Substitutions in a minibinder against bacterial elongation factor Tu

The target is bacterial elongation factor Tu, or possibly one domain of it, with the sequence: MSSDIININAKLTLYTKENGGRETGIGTGYRPNHVMEYLPNSTDFPTTYIGQIDFEKDRIYPGETENVKIMFLRHQNIEELLKKGRIWWIHEGTRKIGEAEVLEILSE

The starting design is a 63-residue minibinder: MIEKAVRLGNKDNGTVAALLVKEPDGYDVILLTYDEKGKLTPAIAFIKSEDADRTFEALRFKR

All structures and binding effects described here are computed rather than measured, and may be mistaken.

The Glu36Arg variant is compared with the starting design, and its predicted binding is worse. Glu36, in a binder loop, forms salt bridges with target Arg22 and Arg95 and hydrogen bonds with the Glu23 and Thr24 backbone and the Thr24 side chain. With arginine, the binder has no reliable placement. A positive charge is probably unwelcome between two target arginines.

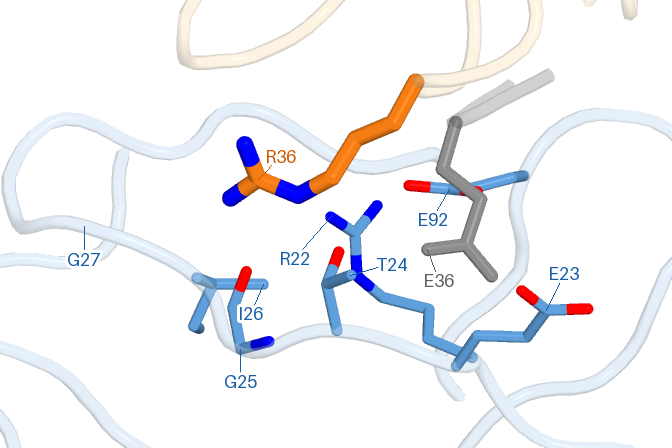
Glu36Arg overlaid on the earlier pose, with the old side chain in gray, the new one in orange and target residues, including Arg22, Glu23 and Thr24, in blue. Here and below, any dashes link polar atoms that lie close in one sampled model; the discussion ignores those that don't recur across predictions.

For Asp35His, the prediction is a setback. Asp35, on the binder's third strand, rests against target Glu92, and the histidine variant yields no dependable model of the complex. This contact between two acids does not explain the preference for aspartate.

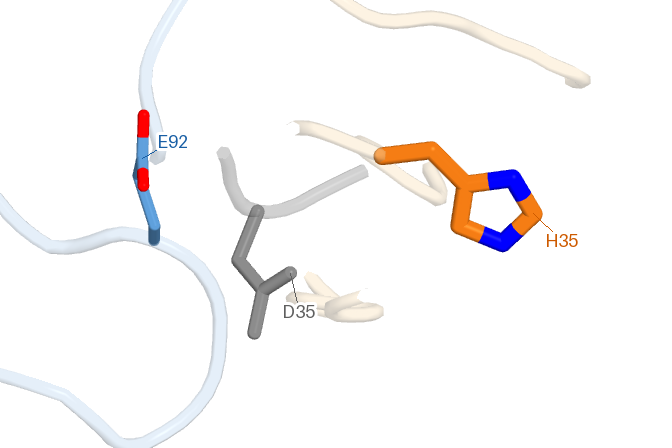
Asp35His overlaid on the earlier pose, beside target Glu92.

For the Gly9Trp/Ala45Leu variant, modelled binding deteriorates. Binder loop residue Gly9 only grazes target Arg31, while Ala45, on the fourth strand, lies against target Ile50. The variant cannot be placed with confidence. Either larger side chain could crowd the interface, but their effects are not separated.

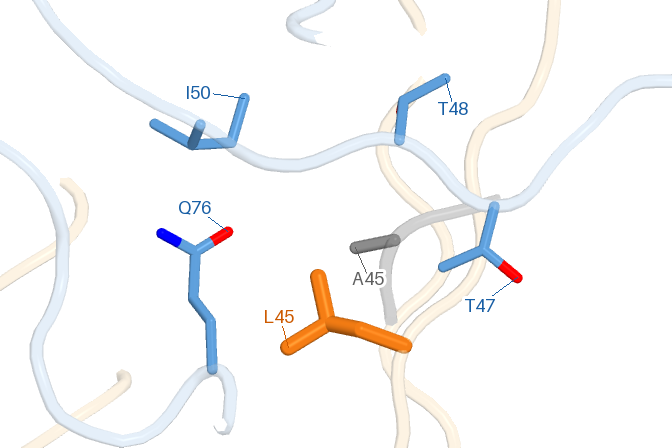
Ala45Leu with target Thr47, Thr48, Ile50 and Gln76.

Asp12Ile/Asp35His in the binder is expected to lower affinity for the target. Loop residue Asp12 has only marginal contact with target Tyr30, and Asp35 adjoins target Glu92. The variant's binding mode is uncertain. Asp35His is unfavorable alone and may account for the result, and isoleucine at position 12 does not rescue it.

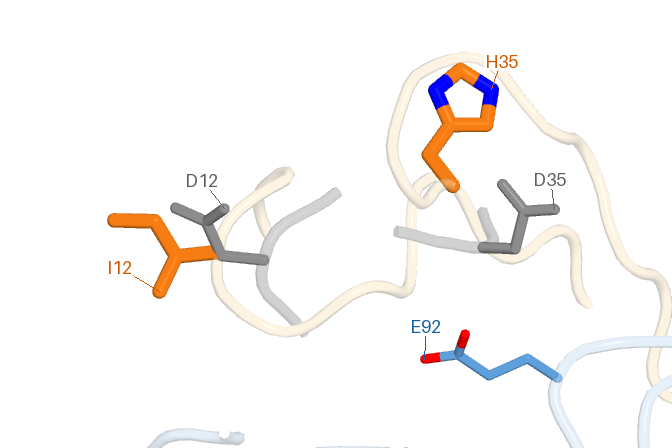
Asp12Ile/Asp35His superimposed on the earlier pose, with target Glu92.

Set against the starting design, the Thr33Gln variant is predicted to bind better. On the third strand, Thr33 touches and hydrogen bonds to target Asn33, whereas the longer glutamine bonds to the backbone of target Arg31. The pose shifts: binder Leu31 meets target Arg31, binder Ala45 meets target Gln76, and the backbone of binder Pro42 bonds to target Asn33. Binder Thr15 gives up a hydrogen bond to the Arg31 backbone, and binder Asp35 and Glu36 lose contacts with target Glu92. The benefit may come from this reseating as much as from the new side-chain bond. The variant becomes the best design so far.

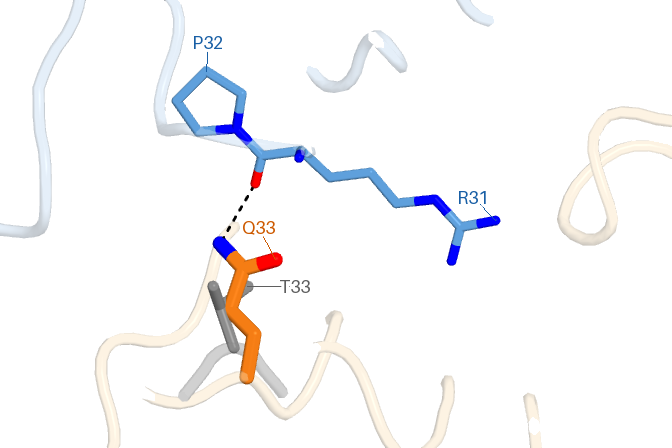
Thr33Gln with target Arg31 and Pro32, the earlier binder overlaid on the variant's pose.

The computed result for Leu59Val is a large setback. Leu59, in the binder's helix, makes a hydrophobic contact with target Leu73, and with valine no convincing pose emerges. Valine branches next to the backbone, which may suit both the helix and the local packing poorly.

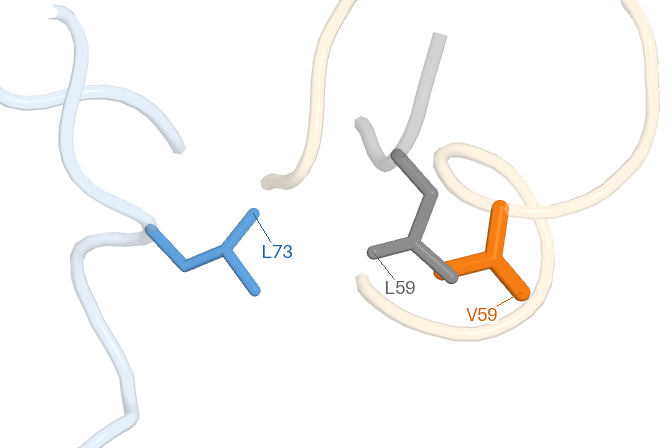
Leu59Val overlaid on the earlier pose, beside target Leu73.

For the Ile47Val/Arg54Lys variant, predicted binding improves greatly. On the fourth strand, Ile47 only brushes target His75 and Gln76, whereas valine settles against Gln76. In the helix, Arg54 forms a salt bridge with target Asp4. Lysine stays against Asp4 without that bridge and also reaches His75. Elsewhere, binder Thr15 and Val29 lose packing against target Arg31 and Ile50, respectively, and binder Arg63 loses a salt bridge with target Asp54. The smaller side chains may fit more closely around His75 and Gln76, although neither can be credited alone. Both are carried forward.

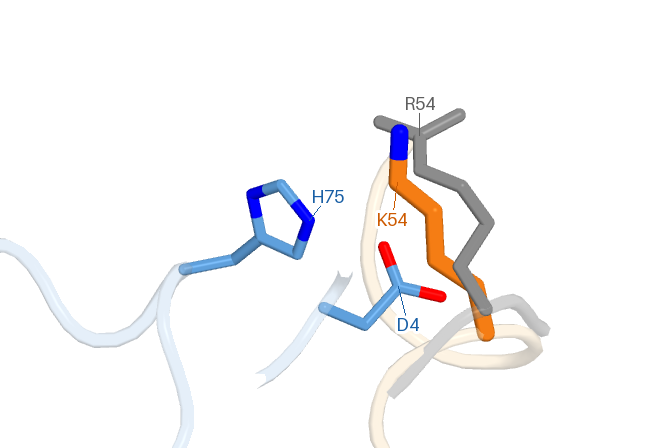
Arg54Lys with target Asp4 and His75.

Lys54Tyr in the binder is expected to lower affinity sharply. Tyrosine keeps the contact with target Asp4 but loses that with His75, while binder Val29 and Thr41 gain contacts with target Ile50 and Glu92, respectively. A flexible, positive side chain plausibly suits the neighborhood of the acidic Asp4 better than a neutral ring.

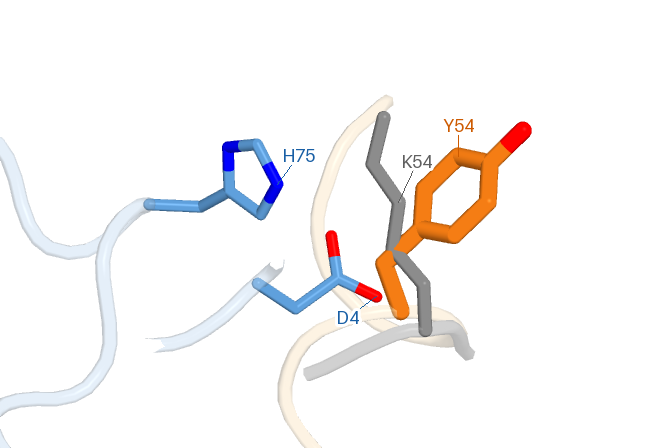
Lys54Tyr with target Asp4 and His75.

Compared with the best design so far, the Glu36Ser/Ile44Phe variant has far worse predicted binding. Before the change, Glu36 engages target Arg22, Glu23 and Thr24, and the backbone of Ile44, on the fourth strand, bonds to target Thr48. Afterward, the binder has no well-defined position. Serine lacks the charge and reach of glutamate, a likely cause, but phenylalanine may contribute.

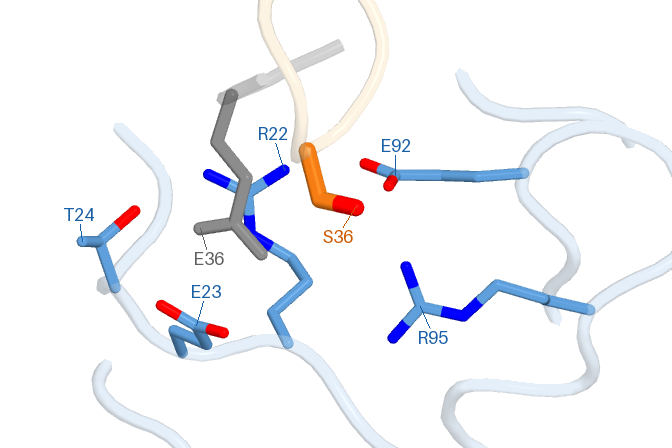
Glu36Ser overlaid on the earlier pose, with target Arg22, Glu23, Thr24, Glu92 and Arg95.

Leu59Asp/Arg60Asp amounts to a large predicted setback. Of these helix residues, Leu59 lies against target Leu73 and Arg60 scarcely reaches target Arg31. No trustworthy complex is obtained for the variant. Placing a carboxylate against the nonpolar Leu73 is probably costly, though neither substitution is tested alone.

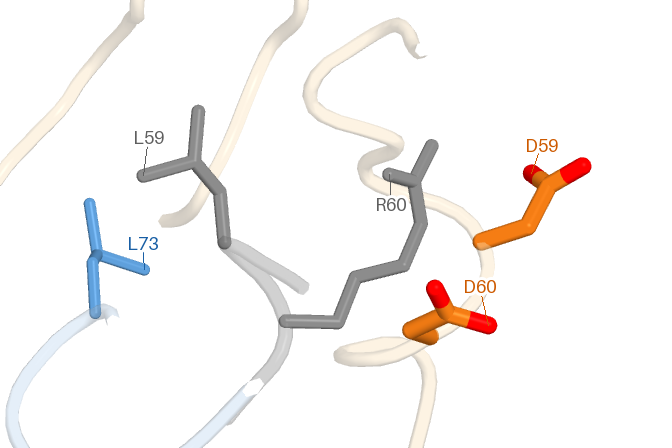
Leu59Asp/Arg60Asp superimposed on the earlier pose, with target Leu73.

For the Ile44Arg variant, binding is predicted to improve. The backbone at this strand position keeps its hydrogen bond to target Thr48 and adds one to target Asn33. Because these bonds come from the binder's main chain, arginine may act indirectly, by adjusting how the strand lies. Ile44Arg joins Thr33Gln, Ile47Val and Arg54Lys in the best design so far.

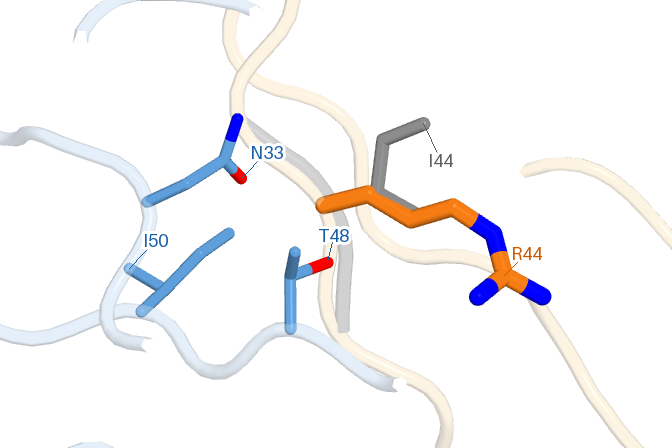
Ile44Arg with target Asn33, Thr48 and Ile50.

Asp51Tyr in the binder is expected to leave affinity about the same. Both side chains at this helix position lean on target His75. Binder Thr15 gains a hydrogen bond to target Arg31, while binder Lys54 loses its contact with His75. These changes may offset each other or simply matter little, and the substitution is not kept.

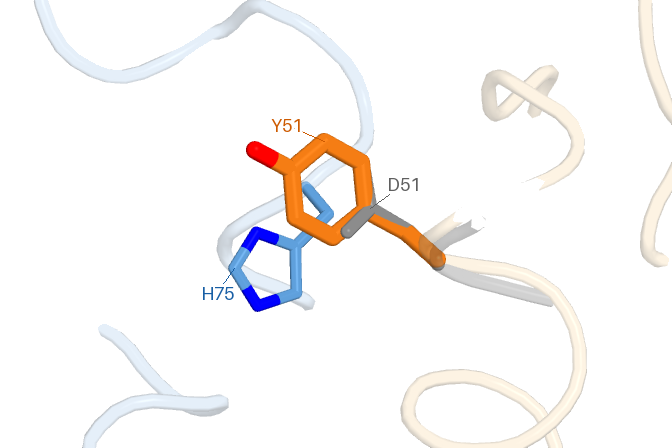
Asp51Tyr with target His75.

The Arg44Ile/Leu59Ala variant is weighed against the best design so far, and its computed binding is roughly equivalent. Isoleucine keeps the backbone bond to target Thr48 but loses that to Asn33. Alanine still touches target Leu73, and binder Phe61 gains a contact with target Gly51. Alanine is smaller than valine but favors helices, so its tolerance here suggests that shape or helix preference matters more than size at position 59. Neither substitution is carried forward.

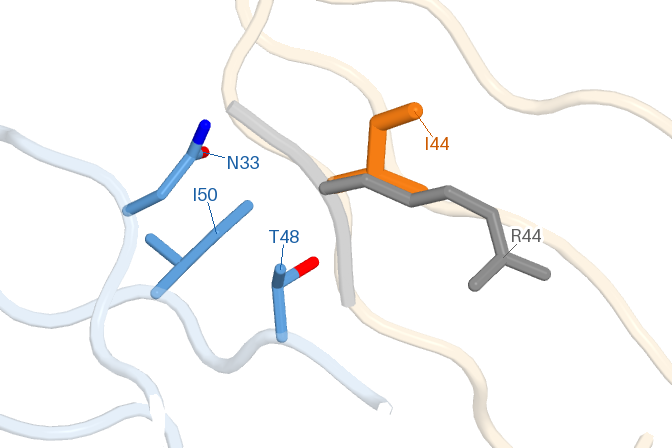
Arg44Ile with target Asn33, Thr48 and Ile50.

For Glu36Trp/Lys54Glu, the prediction is a severe setback. Glu36 bridges target Arg22 and Arg95, and Lys54 lies against target Asp4 and His75. The variant's placement is unresolved. Tryptophan cannot form the salt bridges, and glutamate would bring a like charge toward Asp4, so either could be responsible.

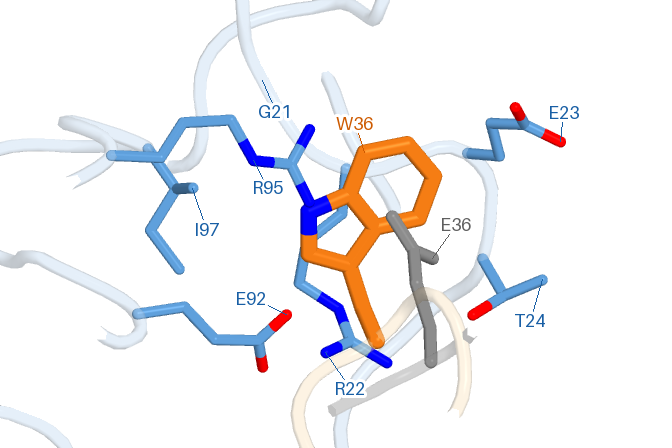
Glu36Trp overlaid on the earlier pose, with target residues including Arg22, Glu23, Thr24 and Arg95.

For the Thr55Ser variant, modelled binding deteriorates markedly. Thr55, in the helix, sits against target Leu73, whereas serine only skims Leu73 and His75. Binder Val47 also loses its contact with target Gln76. New contacts from binder Leu59 to target Ile50 and from binder Phe61 to target Gly51 do not compensate. The threonine methyl group, which serine lacks, appears to supply important nonpolar packing.

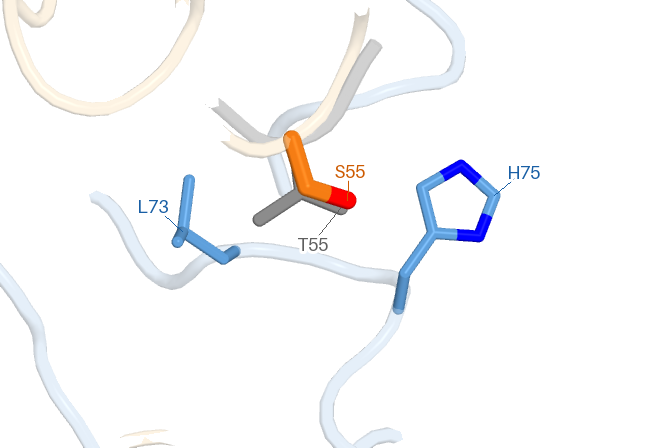
Thr55Ser with target Leu73 and His75.

Glu36Val in the binder is expected to reduce affinity greatly. No reliable pose is found. The short, nonpolar valine can reproduce neither glutamate's salt bridges to target Arg22 and Arg95 nor its hydrogen bonds to Glu23 and Thr24. Removing the carboxylate thus seems damaging even without a reversal of charge.

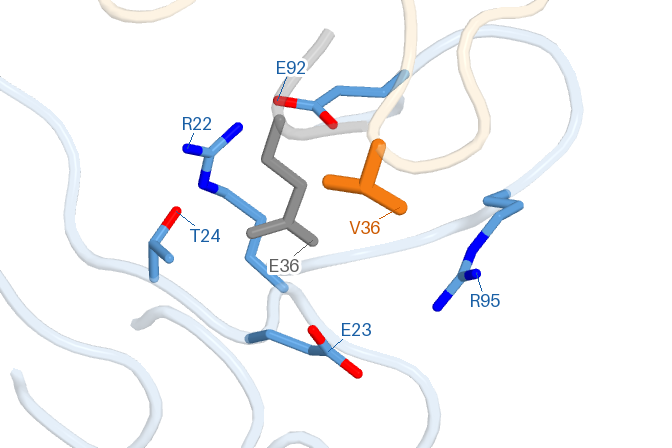
Glu36Val with target Arg22, Glu23, Thr24, Glu92 and Arg95.

Relative to the best design so far, the Glu36Lys variant is predicted to bind far worse. Glu36 lies near the like charge of target Glu92, which lysine could in principle complement, yet the variant has no clear binding mode. As with arginine at this position, the preference of target Arg22, Arg95 and the nearby backbone for an acid probably dominates.

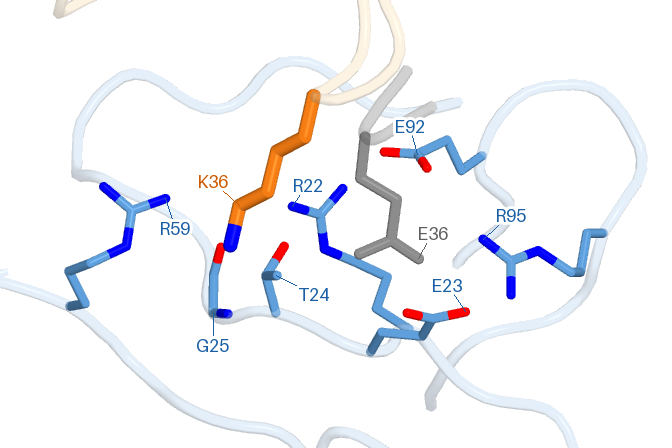
Glu36Lys overlaid on the earlier pose, with target residues including Arg22, Thr24, Glu92 and Arg95.

The computed outcome for Ala45Glu is a large setback. Ala45 fits against target Ile50 and Gln76, and the glutamate variant cannot be positioned reliably. A longer, charged side chain probably fits poorly into this partly hydrophobic space. Limited room would also be consistent with the earlier variant containing Ala45Leu.

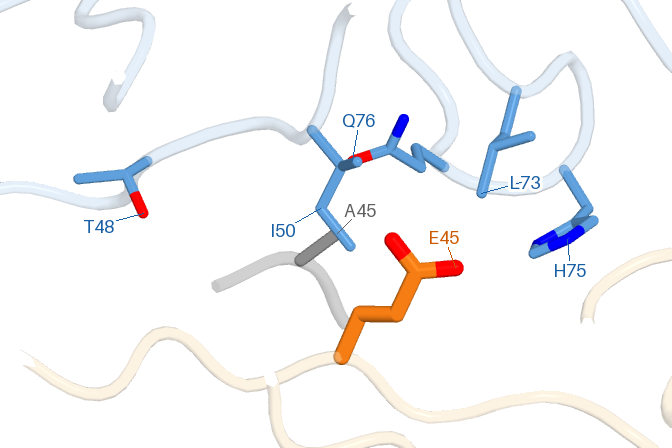
Ala45Glu with target Thr48, Ile50, Leu73, His75 and Gln76.

The best design overall is Thr33Gln/Ile44Arg/Ile47Val/Arg54Lys, which has a confidently modelled interface and far better predicted binding than the starting design. Its sequence is: MIEKAVRLGNKDNGTVAALLVKEPDGYDVILLQYDEKGKLTPARAFVKSEDADKTFEALRFKR

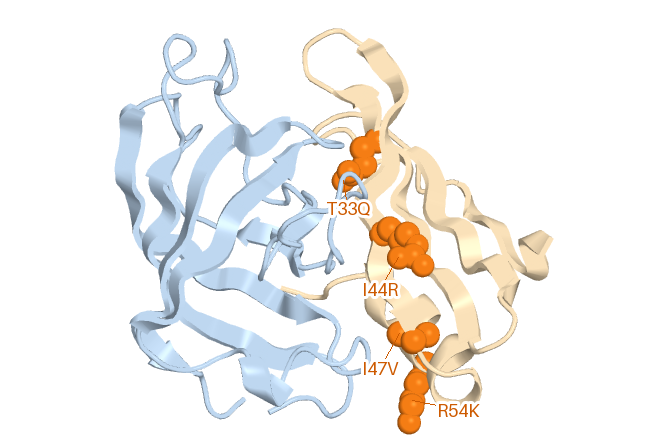
The final complex, with the target in pale blue, the binder in pale orange and the side chains that differ from the start as orange spheres.

The predictions favor a binder that combines an acidic anchor with close nonpolar packing. The anchor is glutamate at binder position 36, which pairs with target Arg22 and Arg95 and hydrogen bonds to Glu23 and Thr24. Beside it, aspartate is preferred to histidine at position 35. The packing centers on target Ile50 and Leu73 and favors a small alanine at binder position 45, threonine at 55 and a nonpolar, helix-compatible residue at 59. Binder Leu31 and Phe61 also cover this surface, but are not varied.

Around these sites, the models favor glutamine at binder position 33, reaching the backbone of target Arg31, and arginine at 44, where the main chain bonds to target Asn33 and Thr48. Valine at 47 and lysine at 54 are favored as a pair, facing target Gln76, His75 and Asp4, while position 51 accepts aspartate or tyrosine. The predictions argue against basic or nonpolar residues at 36, a long acidic side chain at 45, tyrosine at 54, and even the conservative changes to serine at 55 and valine at 59.